Q: How does a small protein grip a site where greasy side chains sit among charged ones, and strand backbones need hydrogen-bond partners? The target is the carbon storage regulator from Pirellula sp. SH-Sr6A.

Its sequence is: MQDFQSPQHGGGVMLSLRRRVGQSIILVADEIRINLRLICRNGDEVLLQVSAVDDSAAGDGEIAAVVKRVRKESFLLKIGKIDVTIWVVNFNDQGVLLSFDAPPEVVIYRREITRSVAAGGSNGSSS

The starting minibinder is: MFNFAVFKDKKYGSAVIVKKVKDGYYFLQIYPDEDGKKPVVEFSKLTEEEIEELIKKGEWELIEV

Backbone model:
Amino acid sequence: MQDFQSPQHGGGVMLSLRRRVGQSIILVADEIRINLRLICRNGDEVLLQVSAVDDSAAGDGEIAAVVKRVRKESFLLKIGKIDVTIWVVNFNDQGVLLSFDAPPEVVIYRREITRSVAAGGSNGSSS
Amino acid sequence: MFNFAVFKDKKYGSAVIVKKVKDGYYFLQIYPDEDGKKPVVEFSKLTEEEIEELIKKGEWELIEV
Repeated sequence: MQDFQSPQHGGGVMLSLRRRVGQSIILVADEIRINLRLICRNGDEVLLQVSAVDDSAAGDGEIAAVVKRVRKESFLLKIGKIDVTIWVVNFNDQGVLLSFDAPPEVVIYRREITRSVAAGGSNGSSS
Repeated sequence: MFNFAVFKDKKYGSAVIVKKVKDGYYFLQIYPDEDGKKPVVEFSKLTEEEIEELIKKGEWELIEV
């Protein structure tokens, strides 16, 4: 399993993260926080839940979609005007390897390695 | 106004899920790309006025609140 990794350079280098069932990756772009969660794998298929979470006082209500992909397939995640291509690369006993082709302004990290984005020292993180 | 709604997007023939947030609405839509080969999952924010315009133009049709 790869360690936490911030996007350090855009274009041409894809970030790859391995996830087990139930684990999540957070993508932040255009002030929208996306939770990508691996909900199950069945043979060569995976189900991925993609949701947007409002971190306002309105609660943790979320809108979510489920995407089914097989090995070597991808889908496009559009966050506002930003495009992220997400690849299902391979499967092993350590989980599913996902690869992300995203512009450098998209922050991508494992959910359990959470730093409080709201405590980043500016107001921009909650707008 | 609504906290949560489902619309039909007549352009794509897909469901659009809309949820109220602090500064407008999030929407979520899944549709096939132009070649029909891979899904596109789209998240974005809309203002109330943008939603009202989509409804008025008949592009979005309310299914469920």

A: It has to suit both backbone and side chains. The binder's fourth strand pairs with the target backbone at Leu76, Lys78 and Gly80, while its second and third strands cover the target's Ile63, Ala64 and Ala65. Every structure and change in binding here is computed, not measured. Each mutant is compared with the baseline, the best design so far. Substitutions are always in the binder, and target residues are identified as such.

Q: What does Glu42→Thr do on the fourth strand?

A: It ranks worse. Threonine lies against target Lys78 as glutamate does. Elsewhere, binder Lys38 gains contact with target Phe75, while binder Val41 loses target Val50. That lost nonpolar contact may matter, but the contact at position 42 itself offers no explanation.

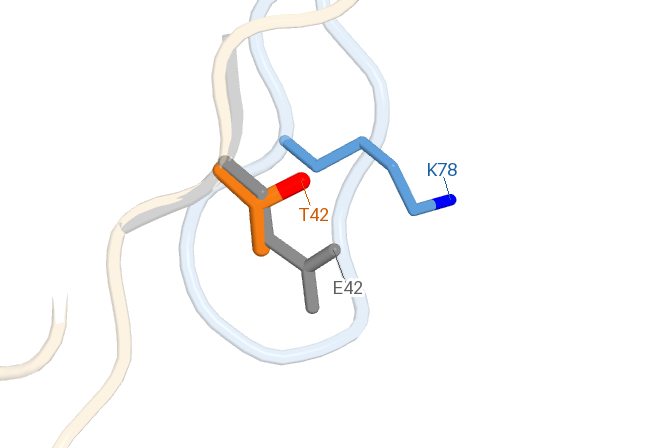
Glu42→Thr beside target Lys78, with the old side chain gray, the new one orange and target residues blue. Here and below, any dashes link polar atoms that lie close in one sampled model; a bond that most other predictions lack is treated as absent in the text.

Q: And Val41→Leu + Glu42→Gly, on the same strand?

A: The pair is predicted to be strongly damaging. Leucine keeps the backbone hydrogen bonds and reaches target Ala65 and Val67, but gives up target Leu77. Glycine hardly meets target Lys78, and its flexibility may loosen the pairing strand. Either substitution could be responsible.

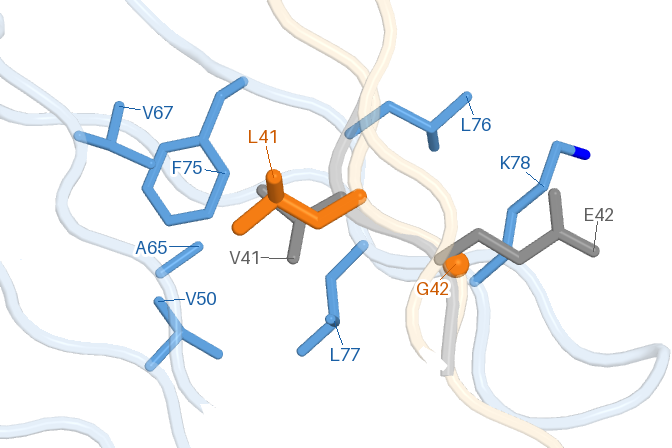
Val41→Leu + Glu42→Gly with target Val50, Ala65, Val67 and Phe75 through Lys78.

Q: How does Val21→Asp + Ser44→Ile fare?

A: Far worse than the baseline. Val21, in a loop, rests on target Asp54; aspartate loses that contact, plausibly because like charges repel. On the fourth strand, Ser44 grazes target Ile32 and Gly80, whereas isoleucine finds no lasting partner. Binder Phe43 also loses target Ile63.

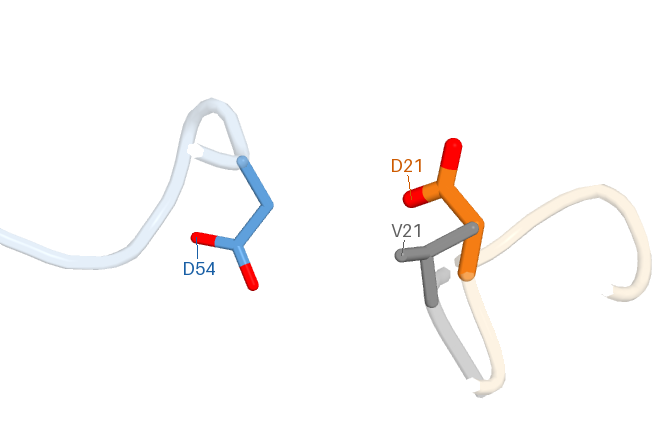
Val21→Asp with target Asp54.

Q: What about Leu28→Phe on the third strand?

A: It is predicted to be damaging. Both side chains cover target Ile63, Ala64 and Ala65, so the contacts do not explain the difference. A rigid ring may simply fit this patch less comfortably.

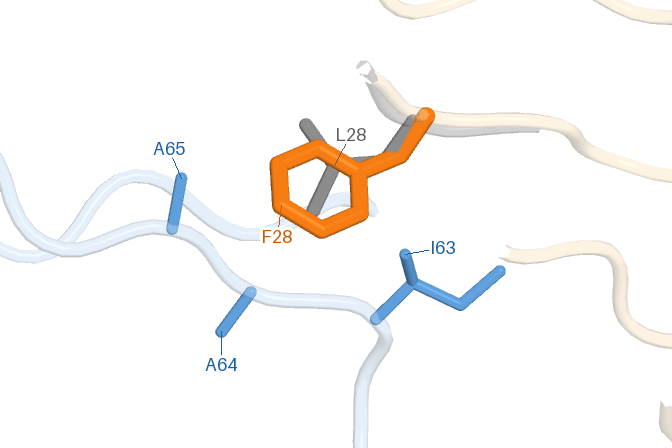
Leu28→Phe with target Ile63, Ala64 and Ala65.

Q: What comes of Ile17→Glu + Lys20→Ile on the second strand?

A: This mutant ranks worse. Glutamate still touches target Ile63, but puts a negative charge against a hydrocarbon, which may be costly. Position 20 loses its faint contact with target Asp54, and binder Tyr26 loses target Ala52. The contributions cannot be separated.

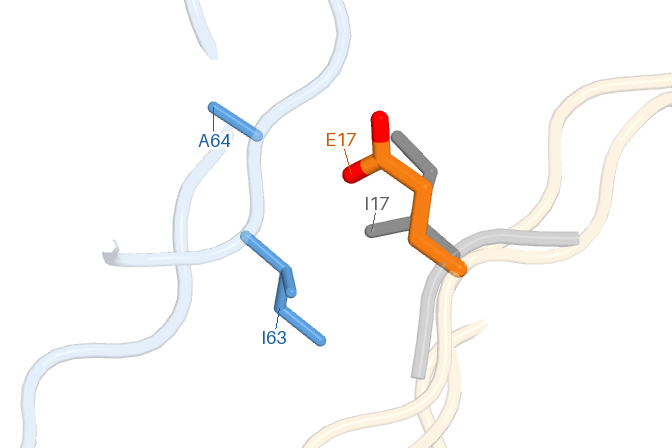
Ile17→Glu beside target Ile63 and Ala64.

Q: And Lys38→Phe + Val40→Ser?

A: Together they are predicted to be very damaging. Lys38, in a loop, skims target Arg69, Ser74, Phe75 and Thr85; phenylalanine skims only Ser74. On the fourth strand, serine keeps target Leu76 but loses valine's contact with target Lys78, and binder Val41 loses target Val50. Thinner packing along the strand is a likely contributor.

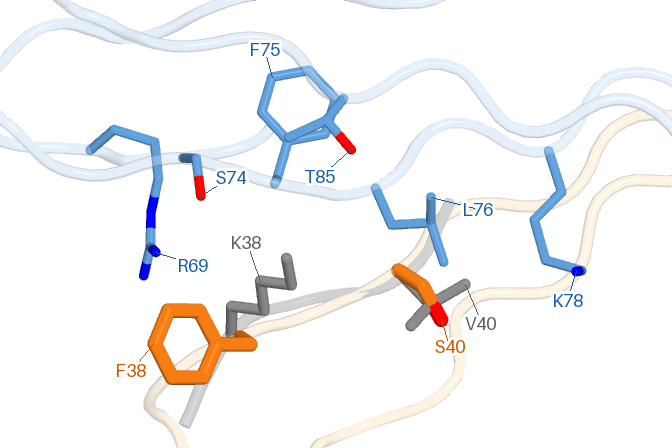
Lys38→Phe + Val40→Ser with target Arg69, Ser74, Phe75, Leu76, Lys78 and Thr85.

Q: What happens with Phe43→Ile on the fourth strand?

A: It is predicted to be advantageous and becomes the baseline. Phenylalanine touches target Ile34, Val50, Ser51, Ala52, Ile63 and Leu77. Isoleucine keeps only Ile34 of these, along with the backbone bonds to target Lys78 and Gly80, while binder Lys38 settles against target Ser74. More contacts are therefore not always better. Perhaps the ring crowds the site, while a smaller, beta-branched residue favors the strand shape.

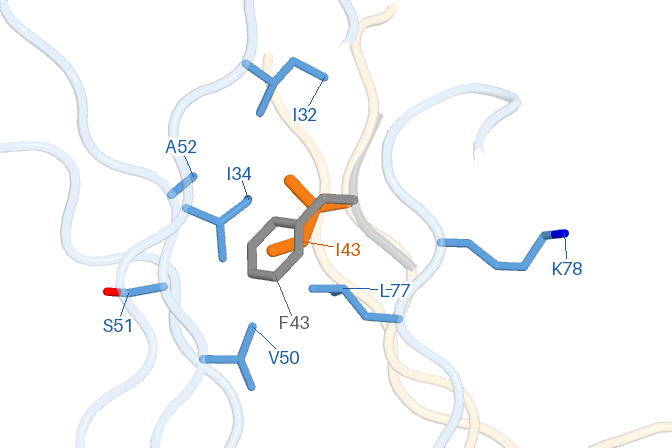
Phe43→Ile among target Ile32, Ile34, Val50, Ser51, Ala52, Leu77 and Lys78.

Q: With Ile43 in place, what does Glu42→Val do?

A: It is predicted to be tolerated, ranking about level, so the baseline stays. Valine keeps the contact with target Lys78, suggesting that a negative charge is dispensable here. Binder Lys22, Pro39 and Ile43 gain target Ser56, Val67 and Val50 respectively, without evident benefit.

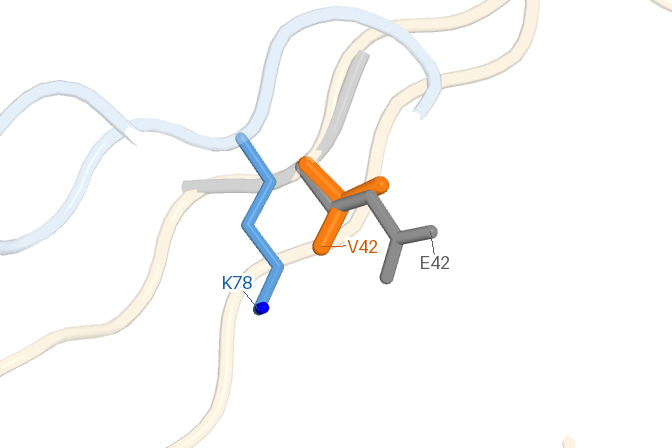
Glu42→Val beside target Lys78.

Q: How about Val40→Gln + Glu42→Lys?

A: That ranks worse. Glutamine holds target Leu76 but loses target Lys78, and the new lysine lies against that same Lys78, bringing positive charges together. Either could hurt. Binder Tyr26 gains a hydrogen bond to the target's Val53 backbone and contact with its Ile63, which apparently do not compensate.

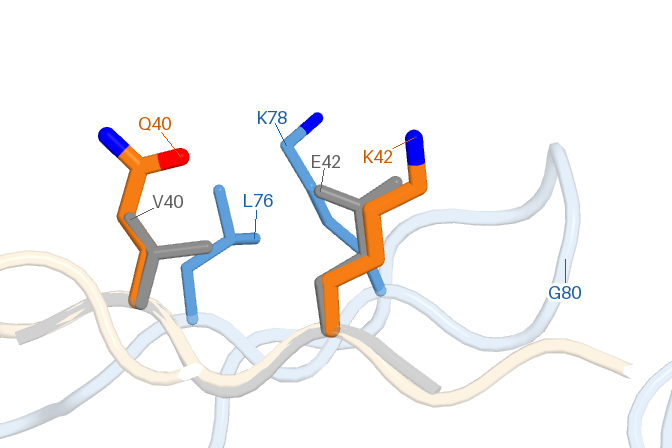
Val40→Gln + Glu42→Lys with target Leu76, Lys78 and Gly80.

Q: What is the result of Phe27→Asn + Val41→Glu?

A: It ranks far worse, and the binder cannot be placed on the target with any certainty. In the baseline, third-strand Phe27 only brushes target Ile63, while Val41 sits among target Val50, Phe75 and Leu77 and bonds to the target backbone. Burying a carboxylate there is probably costly, though losing Phe27 could also unsettle the binder's fold.

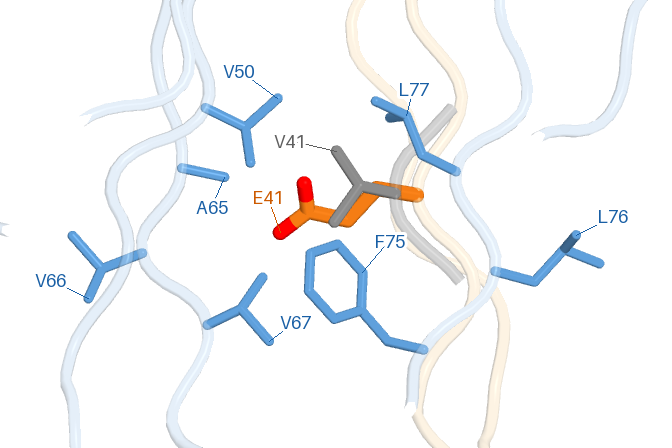
Val41→Glu with target Val50, Ala65 through Val67 and Phe75 through Leu77.

Q: And Phe4→Leu + Tyr26→Phe?

A: The ranking is essentially unchanged, and neither is kept. On the first strand, leucine retains just a trace of Phe4's contact with target Ile63. On the third, Phe26 keeps target Ile32 and Ala52 and adds target Asp54. The tyrosine hydroxyl seems unnecessary, unless opposing effects cancel.

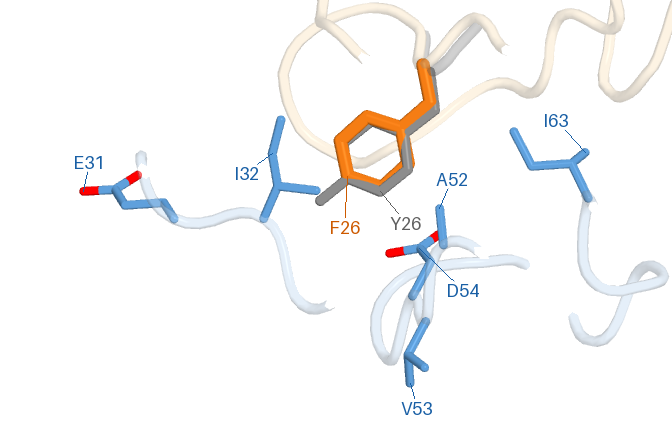
Tyr26→Phe with target Glu31, Ile32, Ala52, Val53, Asp54 and Ile63.

Q: Where does Lys22→Arg + Val40→Trp land?

A: It is predicted to be severely damaging. Loop position 22 merely trades a glancing contact with target Asp55 for one with target Ser56. Tryptophan touches target Leu76 and Lys78 as valine does, but binder Pro39 loses target Phe75 and binder Val41 loses target Val50, although binder Ile30 gains target Ala65. The bulky ring may disturb how its neighbors sit.

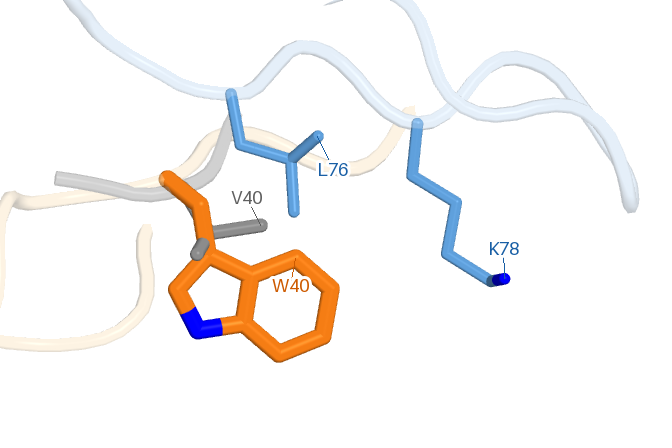
Val40→Trp beside target Leu76 and Lys78.

Q: What does Tyr26→Arg do alone?

A: It ranks about the same and is not carried forward. Arginine keeps target Ala52, leaves target Ile32 and forms a salt bridge with target Asp54, which binder Val21 stops touching. Binder Pro39 and Val41 gain target Val67 and Ala65 respectively, and binder Lys45 hydrogen-bonds to the target's Asp30 backbone. Gains and losses appear to balance.

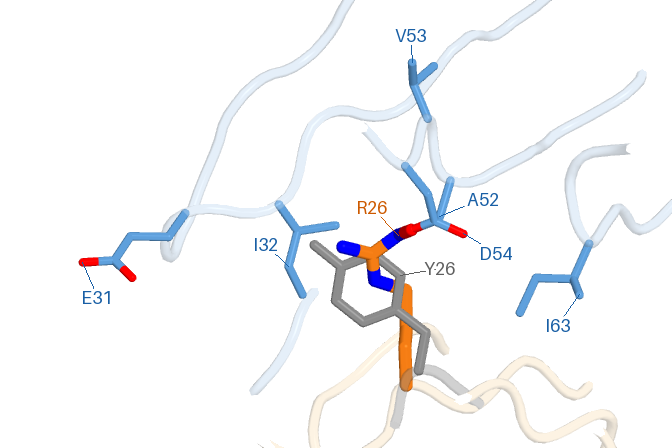
Tyr26→Arg with target Glu31, Ile32, Ala52, Val53, Asp54 and Ile63.

Q: What about Lys38→Ile + Ile43→Phe?

A: The combination is predicted to be damaging. Position 38 moves from target Ser74 to target Phe75, phenylalanine recovers its broad set of contacts, and binder Ile30 gains target Ala65. The result agrees with the earlier preference for isoleucine at 43, though the loop substitution may contribute.

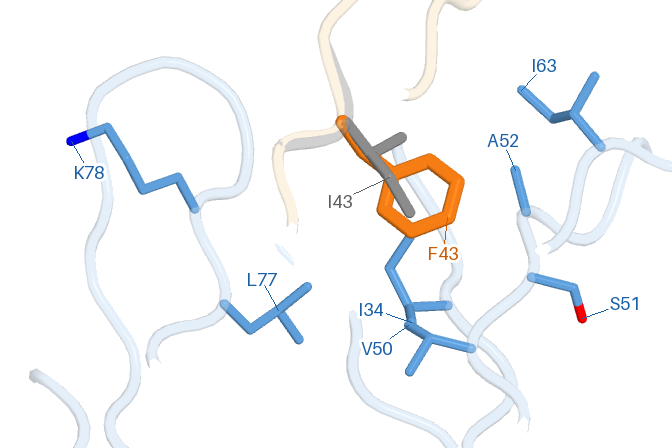
Ile43→Phe among target Ile34, Val50, Ser51, Ala52, Ile63, Leu77 and Lys78.

Q: How does Ile17→Lys + Val21→Ile compare?

A: It ranks better, and both substitutions join the baseline. Lysine preserves the contact with target Ile63 and adds a hydrogen bond to the target's Ala64 backbone. Its hydrocarbon stem and donor tip may suit this spot, whereas glutamate cannot donate such a bond. Ile21 stays against target Asp54, binder Ile30 gains target Ala65, and binder Lys38 loses target Ser74. Neither substitution can take the credit alone.

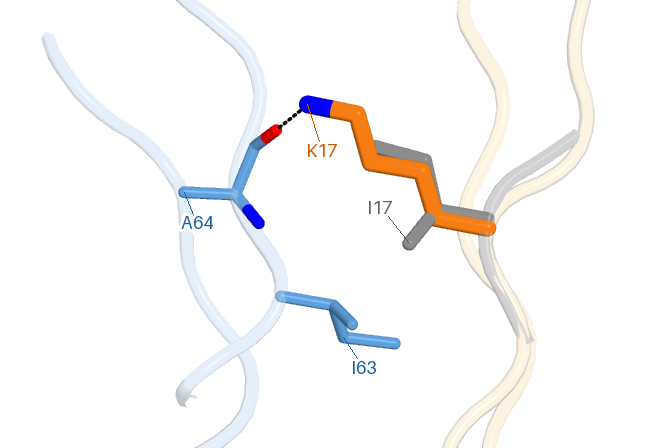
Ile17→Lys beside target Ile63 and Ala64.

Q: From there, what does Ile43→Val do?

A: It is predicted to be tolerated, with no clear change, so isoleucine stays. Valine keeps the contact with target Ile34 and the backbone bonds to target Lys78 and Gly80, consistent with a compact, branched side chain being enough.

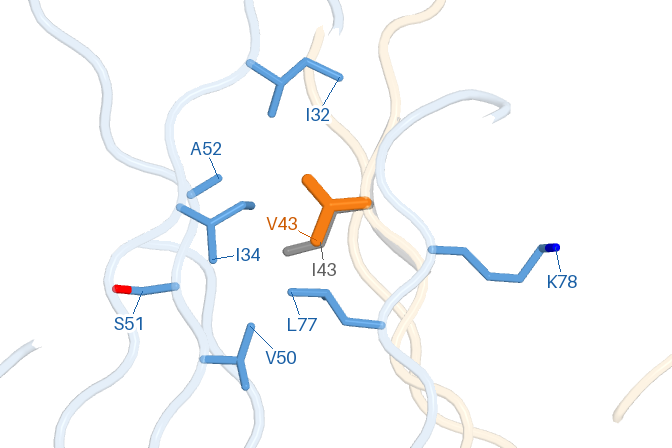
Ile43→Val among target Ile32, Ile34, Val50, Ser51, Ala52, Leu77 and Lys78.

Q: And Glu42→Phe?

A: It ranks about level with the baseline, which stands. The ring lies against target Lys78, like glutamate, and also reaches target Gly80, while binder Lys38 regains target Ser74. This position seems to have room for bulk without rewarding it.

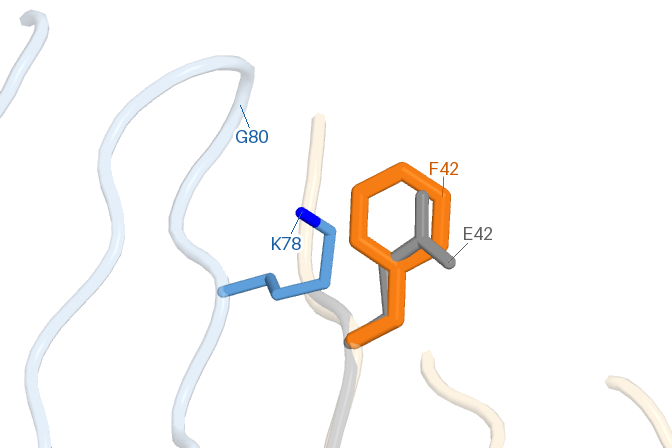
Glu42→Phe with target Lys78 and Gly80.

Q: Which design is best overall?

A: The one carrying Ile17→Lys + Val21→Ile + Phe43→Ile. It ranks far better than the start, and its interface is predicted with confidence.

Its sequence is: MFNFAVFKDKKYGSAVKVKKIKDGYYFLQIYPDEDGKKPVVEISKLTEEEIEELIKKGEWELIEV

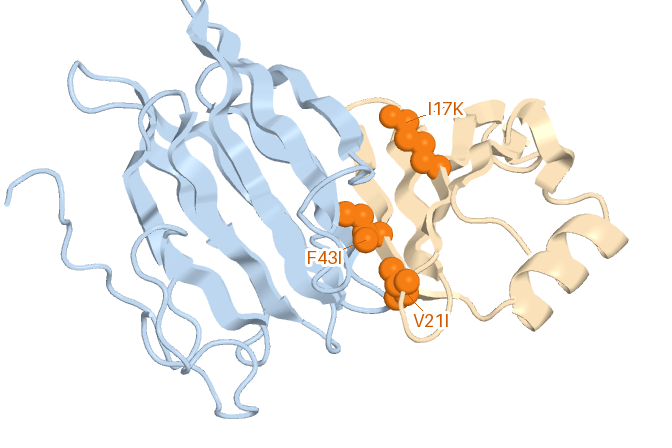
The whole final complex, with the target pale blue, the binder pale orange and the side chains that differ from the start as orange spheres.

Q: So what does this target want from a binder?

A: The predictions favor a paired strand with compact nonpolar side chains. Binder positions 39, 41 and 43 supply the backbone bonds to target Leu76, Lys78 and Gly80. Valine suits 41, among target Val50, Phe75 and Leu77, and isoleucine or valine suits 43 better than phenylalanine. Every mutant replacing Val40 or Val41 ranks worse, though each carries a second substitution. Position 42 accepts glutamate, valine or phenylalanine, yet threonine ranks worse, as do pairs containing glycine or lysine there.

Beside that strand, the predictions favor leucine over phenylalanine at 28, and Lys17, reaching the target backbone, together with Ile21 against target Asp54. Position 26 is more permissive. They argue against crowding the nonpolar patches and, on the evidence of paired substitutions, against polar or very bulky residues at 40 and acidic ones at 17, 21 or 41. Fit appears to matter more than how many residues a side chain touches.